The chemical problem at this site is one of mixed character. On the target, a glyoxalase family protein from Actinomycetes, aromatic and aliphatic side chains lie among histidines and charged groups, spread over strands, loops and a little helix. A binder has to displace water from this surface without leaving buried polar groups unpaired.

Target sequence: MSQTFTPYIMFPGNADEVFHYYQAIFGGELQIGHYSDVDTSKFPFDPPAEAVSHAELDGGLIHLAGGDGIAGPGRTLPPLDSDVYSFLIGLDSVPEAEALIAKLTGTGATVSMPFALAPWGDHYGQVTDRFGVMWAIVVPGTR

The binder is a 113-residue nanobody that starts as: QVQLQESGGGLVQAGGSLRLSCAASGNIYSGNFMGWYRQAPGKEREFVAAILQFTVLWYADSVKGRFTISRDNAKNTVYLQMNSLKPEDTAVYYCASGLLEYWGQGTQVTVSS

This is the structural model for those sequences.
Amino acid sequence: MSQTFTPYIMFPGNADEVFHYYQAIFGGELQIGHYSDVDTSKFPFDPPAEAVSHAELDGGLIHLAGGDGIAGPGRTLPPLDSDVYSFLIGLDSVPEAEALIAKLTGTGATVSMPFALAPWGDHYGQVTDRFGVMWAIVVPGTR
Amino acid sequence: QVQLQESGGGLVQAGGSLRLSCAASGNIYSGNFMGWYRQAPGKEREFVAAILQFTVLWYADSVKGRFTISRDNAKNTVYLQMNSLKPEDTAVYYCASGLLEYWGQGTQVTVSS
Repeated sequence: MSQTFTPYIMFPGNADEVFHYYQAIFGGELQIGHYSDVDTSKFPFDPPAEAVSHAELDGGLIHLAGGDGIAGPGRTLPPLDSDVYSFLIGLDSVPEAEALIAKLTGTGATVSMPFALAPWGDHYGQVTDRFGVMWAIVVPGTR
Repeated sequence: QVQLQESGGGLVQAGGSLRLSCAASGNIYSGNFMGWYRQAPGKEREFVAAILQFTVLWYADSVKGRFTISRDNAKNTVYLQMNSLKPEDTAVYYCASGLLEYWGQGTQVTVSS
């Protein structure tokens, strides 16, 4: 398959922690690189050695890529949380969704919308993880 | 694999302008760097300008105010607008991407006095 879609996030310095957390929650294989593994002698900036240059998590419940943002001259990194966008995970069963939500809430997530049967027939809920990323969880109703 | 192809070089009089293009093929989001370096005869390759992480612009002090880097993401192309050119801008200009593991073959810019 030649077409793909992958969310790409520029983290505010915590990409290493977030990607390892998401691997533990969602599964999959994590490929992760740090600027310590890169010859940066010709770069126009001096990246922190521990900063993530590129990471990709795939093969589990989500496909996500990104790295740590680098602030330009006179700029600061934006926060990770957003009121604008979020991610939606569709699952096959209510018990599976409840288990995922429990893993998230058990590791610092806040319930944004309780997981329940919605008026349109799906089970639906929203949780914001400990890093500020909102995950919508849906189990489609019988059609 | 990323492949980079520069174009737009040439001969121009001092004070003139040129626009360089760097067309990229393949997956270019690895490393989040697209930029220009140049190498004058007998000198080491030096940084000119870059777009980091799609939006962060960096310029060498020697080109600030004269050169503008821009990007057309739909075309996977990075541009270098070079204005008020000086003879000391004469060099082979290289496009670079990734974590500087991908380089174009270069385009010659010659600024006559």

Numbering runs sequentially along each chain and follows no antibody scheme. Every structure and binding effect here is computed rather than measured. Each step applies substitutions to the baseline, meaning the best design so far.

Step 1. If we introduce p.Gln53Ala + p.Leu99Thr, we see looser predicted binding. The binder gives up an amide in CDR2 and trades a CDR3 leucine for something smaller and more polar. Neither the start nor this variant can be placed reliably on the target, so contacts cannot explain the loss.

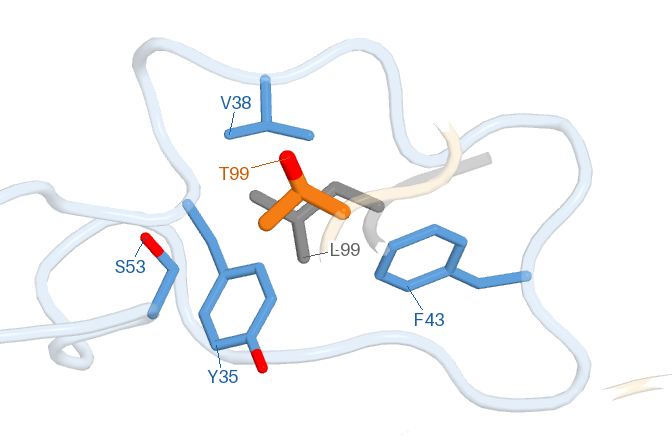
Binder p.Leu99Thr, with the old side chain in gray, the new one in orange, and target Tyr35, Val38, Phe43 and Ser53 in blue. In every panel, a dashed line is a polar contact in that particular model; the text follows the consensus of the predictions, so the two can differ.

Step 2. Applied to the baseline, p.Phe54Leu + p.Leu100Val is predicted to disfavor binding. Both side chains, in CDR2 and CDR3 respectively, stay hydrophobic but shrink. Lost nonpolar surface is a possible cause, though there is no trustworthy pose to check.

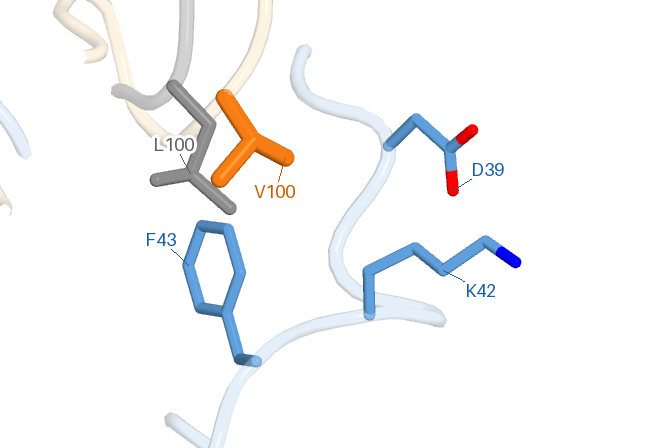
Binder p.Leu100Val with target Asp39, Lys42 and Phe43.

Step 3. Per the model, binding after p.Tyr29Lys + p.Leu57Tyr moves neither up nor down appreciably. CDR1 exchanges a ring for a positive charge, while CDR2 acquires a phenol. The binding mode stays unresolved, and the start remains the baseline.

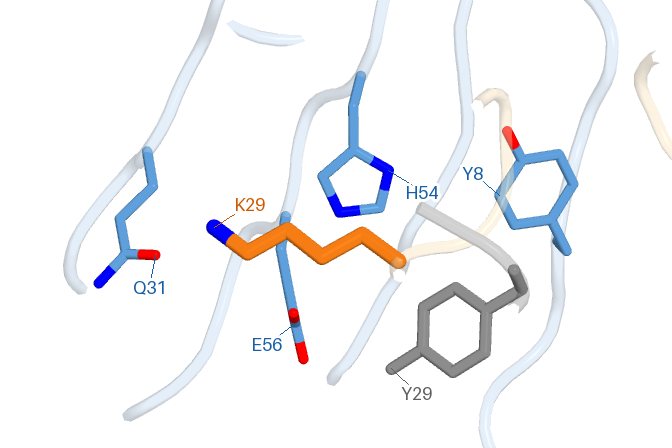
Binder p.Tyr29Lys with target Tyr8, Gln31, His54 and Glu56.

Step 4. By the model's reckoning, the p.Asn32His + p.Leu52Val + p.Leu99Ser variant is about as good a binder as the baseline. An imidazole enters CDR1, and leucines in CDR2 and CDR3 give way to smaller residues. No definite pose emerges, and nothing is kept.

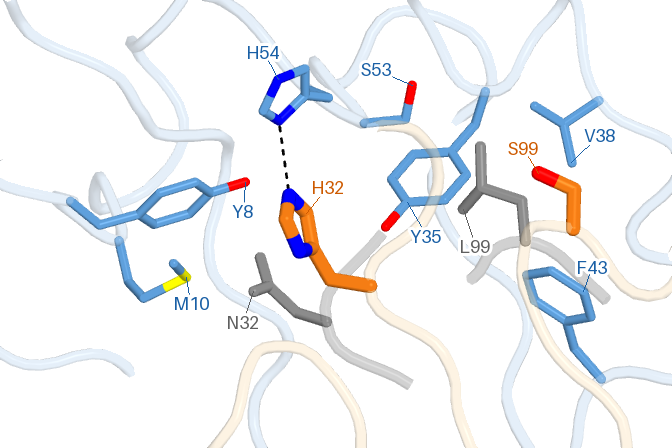
Binder p.Asn32His + p.Leu99Ser with target residues including Tyr8, Val38, Phe43, Ser53 and His54.

Step 5. If we introduce p.Leu52Glu + p.Gln53Leu, predicted binding holds steady. This puts a carboxylate into CDR2 and shifts its leucine along by one position. With the placement still uncertain, we cannot tell whether the changes are harmless or cancel out. The baseline stands.

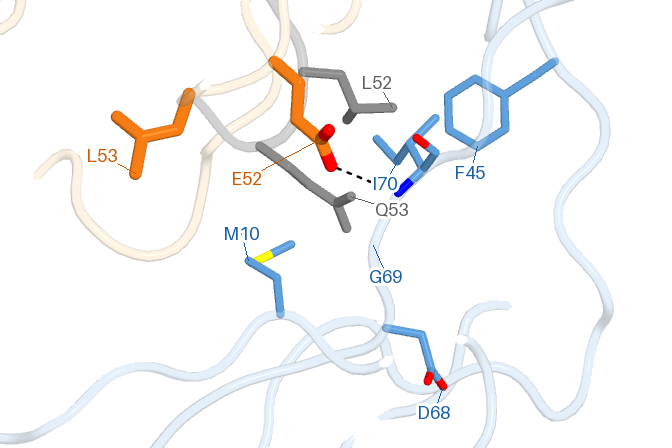
Binder p.Leu52Glu + p.Gln53Leu with target Met10, Phe45, Asp68, Gly69 and Ile70.

Step 6. Applied to the baseline, p.Tyr29Trp + p.Leu100Ile disfavors computed binding. The CDR1 ring grows, and the CDR3 side chain keeps its volume but branches nearer the backbone. Shape may matter at either position, but the geometry is too doubtful to say.

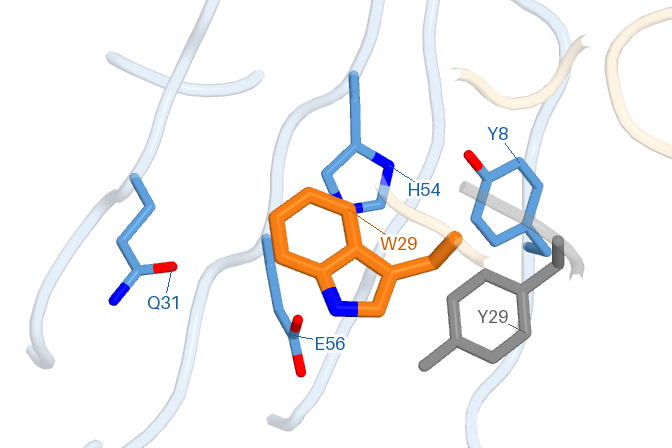
Binder p.Tyr29Trp with target Tyr8, Gln31, His54 and Glu56.

Step 7. Per the model, binding after p.Val56Leu + p.Leu100Asp moves downward. The CDR2 substitution adds a methylene, while the CDR3 one replaces hydrocarbon with charge. A carboxylate is costly to bury, although no dependable structure shows that happening here.

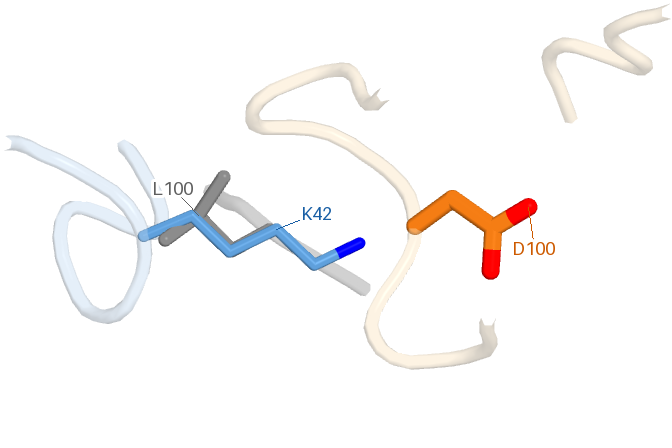
Binder p.Leu100Asp with target Lys42, the old binder overlaid on the new pose.

Step 8. By the model's reckoning, the p.Gln53His + p.Trp58Phe variant binds about as well as the baseline. Within CDR2, an amide becomes an imidazole and an indole becomes a smaller phenyl ring. Contacts still cannot be assigned, and the pair is set aside.

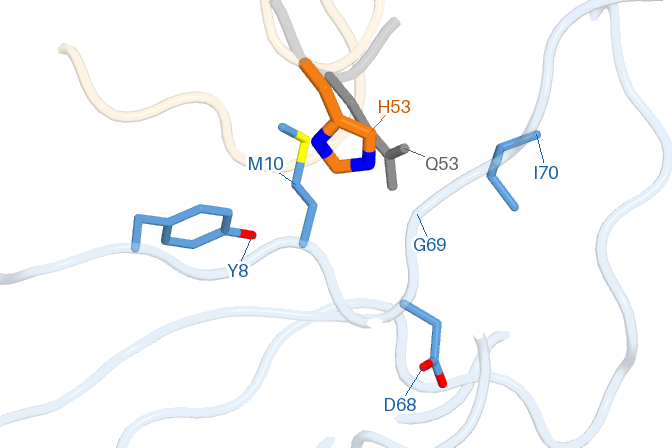
Binder p.Gln53His with target Tyr8, Met10, Asp68, Gly69 and Ile70.

Step 9. If we introduce p.Phe33Tyr + p.Phe54Tyr + p.Leu100Arg, the prediction is looser binding. Each CDR becomes more polar, through hydroxyls in the first two and a guanidinium in the third. That could raise the cost of shedding water, but the pose remains undetermined.

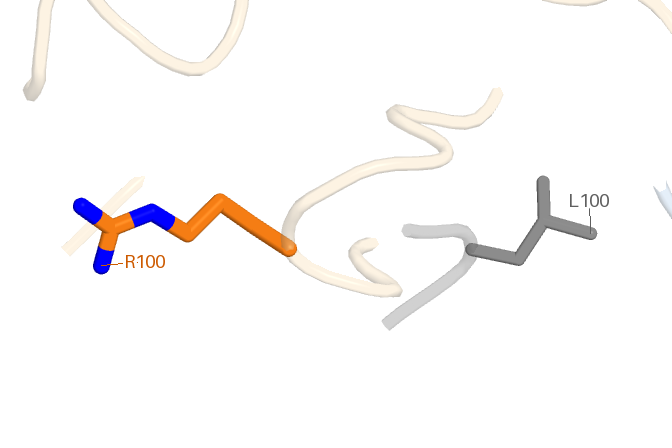
Binder p.Leu100Arg, the old binder overlaid on the new pose, with no target residue near enough to draw.

Step 10. Applied to the baseline, p.Val56Trp + p.Leu100Tyr is expected to disfavor binding. Large rings replace aliphatic groups in CDR2 and CDR3, again without a settled pose. Every variant lacking binder Leu100 has fared worse, which suggests that leucine suits the position, although it never changes alone.

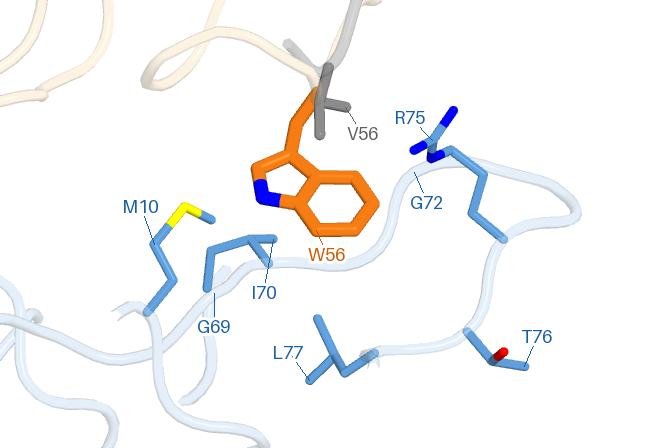
Binder p.Val56Trp with target residues including Met10, Ile70, Arg75 and Leu77.

Step 11. Per the model, binding after p.Leu52Val + p.Trp58Phe moves upward. A credible pose now appears. In CDR2, binder Val52 rests against target Phe45 and Ile70, and binder Phe58 against target Pro44 and Phe45. Both side chains are smaller than before yet nonpolar, and plausibly fit these hydrophobic loop residues better together. Each appeared with other partners in a neutral variant (steps 4 and 8), so neither earns sole credit. This variant becomes the baseline.

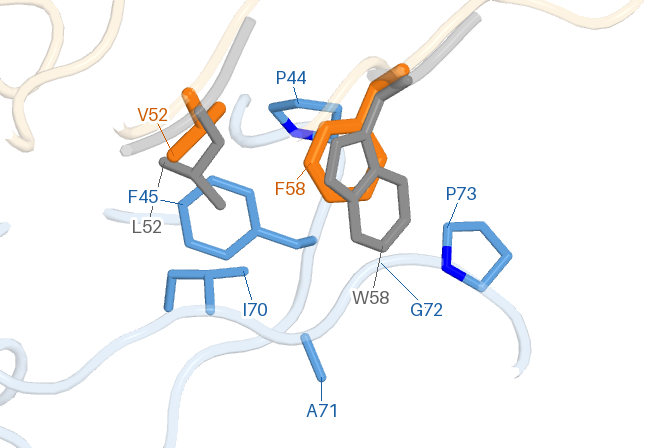
Binder p.Leu52Val + p.Trp58Phe with target residues including Pro44, Phe45 and Ile70.

Step 12. By the model's reckoning, the p.Gln53Pro + p.Leu57Phe + p.Phe58Trp variant is a far weaker binder than the baseline. Beforehand, binder Gln53 lies against target Met10, Gly69 and Ile70 and hydrogen-bonds to the backbone of Asp68 and Ile70, while binder Leu57 only grazes target Pro73. Afterward, no reliable pose survives. Proline cannot donate hydrogen bonds and may distort CDR2, and the bulky indole returns where Phe58 met target Pro44 and Phe45. The individual effects cannot be separated.

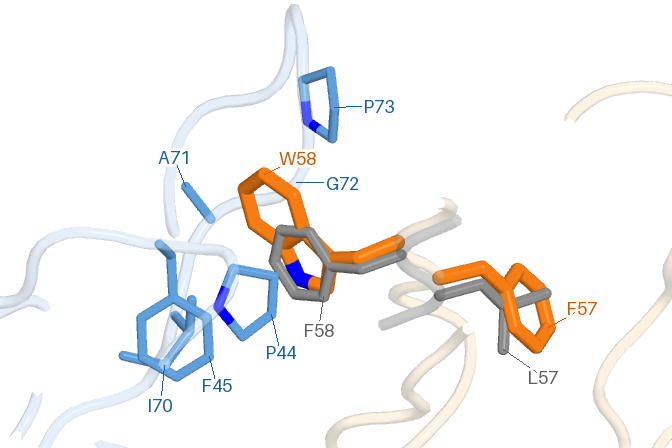
Binder p.Leu57Phe + p.Phe58Trp with target residues including Pro44, Phe45, Ile70 and Pro73.

Step 13. If we introduce p.Phe58Ile + p.Leu99Phe, modelled binding loosens. Binder Ile58 still touches target Pro44 and Phe45. In CDR3, Phe99 keeps target Phe43 and Ser53 but exchanges Val38 for Tyr35. Elsewhere, binder Asn32 gains a hydrogen bond to target Tyr8, binder Phe54 settles against that same ring, and framework Glu44 forms a salt bridge with target Lys42. The contacts do not explain the decline, and the variant is dropped.

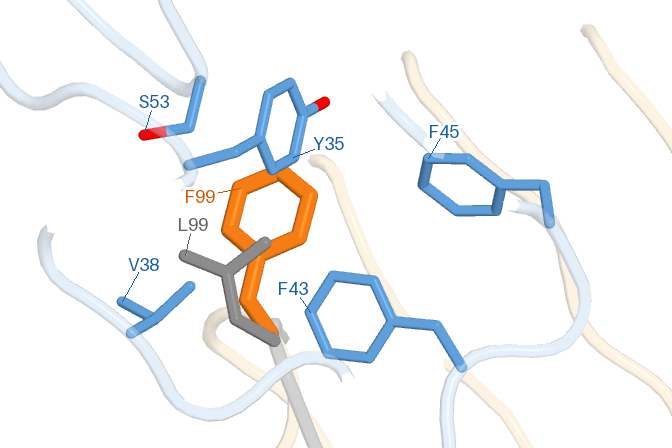
Binder p.Leu99Phe with target Tyr35, Val38, Phe43, Phe45 and Ser53.

Step 14. Applied to the baseline, p.Tyr29Phe + p.Val56Tyr favors predicted binding. Binder Val56 only brushed target Ile70, Ala71 and Gly72. Tyr56 lies against target Met10, Gly69, Ile70 and Arg75 and hydrogen-bonds to the Ile70 backbone, as binder Gln53 lets go of Gly69 and Ile70. In CDR1, Phe29 retains target His54 and adds Glu56, and in CDR2 Phe54 gains target Tyr8.

Tyrosine's broad ring and hydrogen-bonding capacity seem suited to a loop offering both hydrocarbon and backbone, though Phe29 may share the credit. Leucine and tryptophan at binder position 56 came with the loss of Leu100, so they are poor comparisons. Both substitutions carry forward.

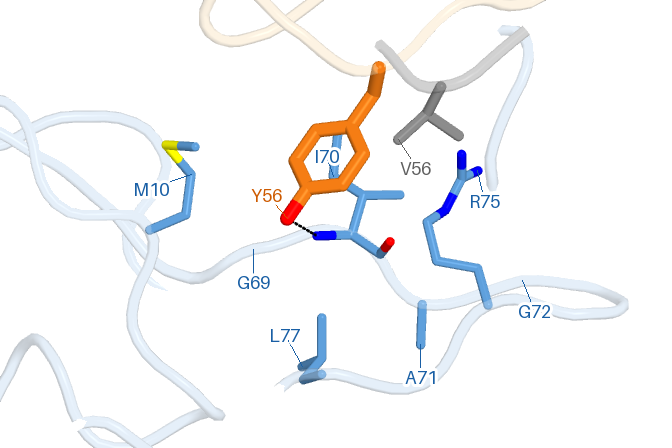
Binder p.Val56Tyr with target residues including Met10, Gly69, Ile70 and Arg75.

Step 15. Per the model, binding after p.Phe54Asp + p.Leu99Met moves downward. Binder Phe54 leaned on target Tyr8, whereas Asp54 finds no lasting partner. Binder Met99 adds target Tyr35 and Ser53 to the Val38 and Phe43 that leucine reached. However, binder Asn32 loses its hydrogen bond to the target Ser53 backbone, and binder Tyr56 parts from target Arg75. These losses may outweigh methionine's longer reach. The baseline is unchanged.

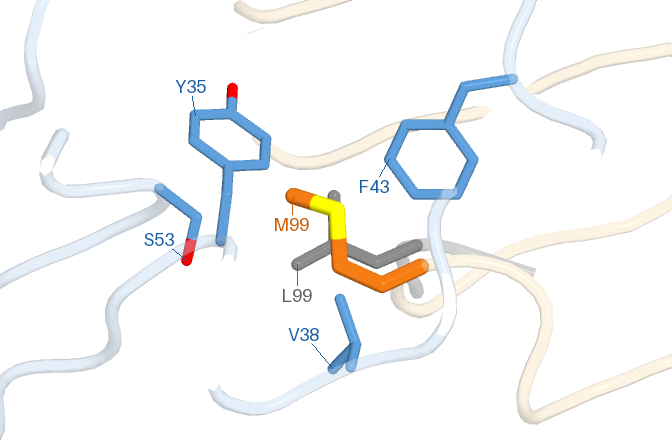
Binder p.Leu99Met with target Tyr35, Val38, Phe43 and Ser53.

Step 16. By the model's reckoning, the p.Ser30Asn + p.Phe54Met + p.Phe58Pro variant binds far more weakly than the baseline. Binder Ser30 in CDR1 had no consistent contact, but Phe54 met target Tyr8, and Phe58 covered target Pro44, Phe45 and Ile70. The complex now loses its defined arrangement. Removing both CDR2 rings while constraining the backbone with proline is a likely cause.

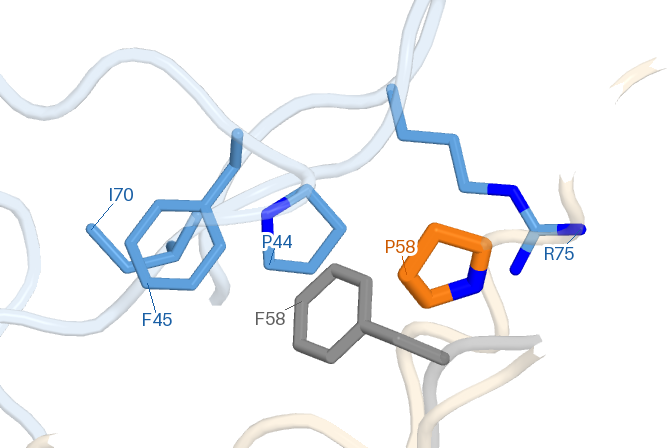
Binder p.Phe58Pro with target Pro44, Phe45, Ile70 and Arg75.

Step 17. If we introduce p.Asn32Tyr + p.Gly98Ser + p.Leu99Asn, we see tighter predicted binding. Where binder Asn32 bonded to the target Ser53 backbone, Tyr32 sits against Ser53 and His54 and hydrogen-bonds to His54. Binder Asn99 preserves leucine's contact with target Val38 and Phe43 and adds a hydrogen bond to Ser53. Binder Ser98, like the glycine before it, has no persistent partner. Meanwhile, binder Phe29 trades target His54 for Thr6, and binder Phe33 picks up target Phe43.

Side chains that both pack and hydrogen-bond may suit this border between polar strand and nonpolar loop, though no substitution is tested alone. All three are kept.

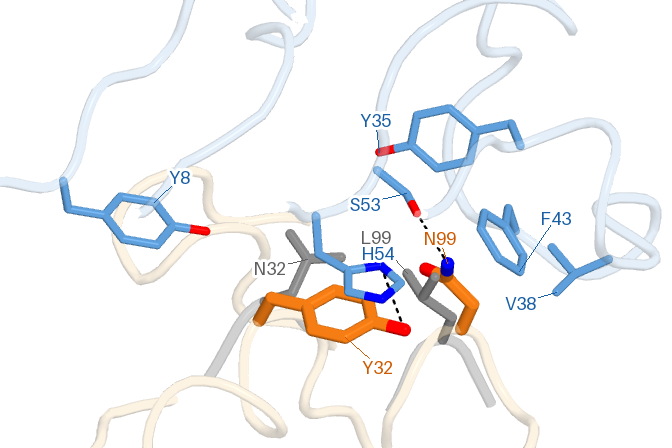
Binder p.Asn32Tyr + p.Leu99Asn with target residues including Val38, Phe43, Ser53 and His54.

The best design overall combines steps 11, 14 and 17: p.Tyr29Phe + p.Asn32Tyr + p.Leu52Val + p.Val56Tyr + p.Trp58Phe + p.Gly98Ser + p.Leu99Asn. It is predicted to bind far better than the start, with moderate confidence in the modelled interface.

Final sequence: QVQLQESGGGLVQAGGSLRLSCAASGNIFSGYFMGWYRQAPGKEREFVAAIVQFTYLFYADSVKGRFTISRDNAKNTVYLQMNSLKPEDTAVYYCASSNLEYWGQGTQVTVSS

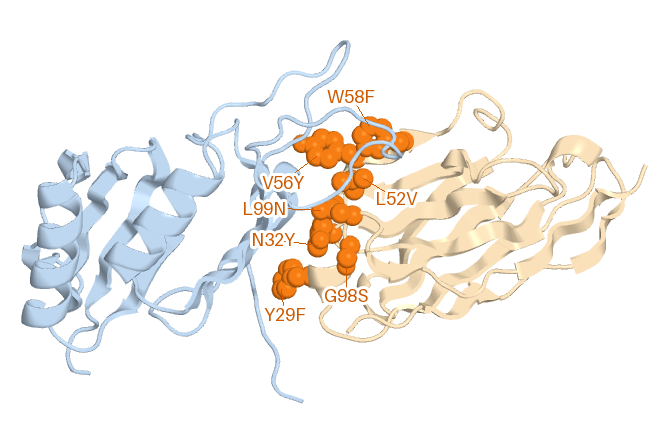
The whole final complex, with the target in pale blue, the binder in pale orange, and side chains that differ from the start as orange spheres.

The predictions favor a binder that covers target Pro44, Phe45 and Ile70 with a compact aliphatic residue and a phenyl ring, here Val52 and Phe58. Around these, they favor side chains that combine packing with hydrogen bonding: binder Tyr56 at the target Ile70 loop, Gln53 at target Met10 and the Asp68 backbone, Tyr32 at target His54, and Asn99 at target Val38, Phe43 and Ser53. The binder's Phe29 and Phe54 supply rings against target Tyr8, while its Phe33 and Leu100 cover target Phe43. The framework also contributes, with Tyr37 and Glu44 engaging target Lys42 and Phe47 resting on target Pro44.

The predictions argue against replacing binder Leu100, Phe54 or Phe58, and especially against proline at positions 53 and 58 of CDR2. Variants with larger hydrophobic residues at binder position 99 also fall behind despite making new contacts. Because every step changes several residues, each of these preferences is an inference from combinations.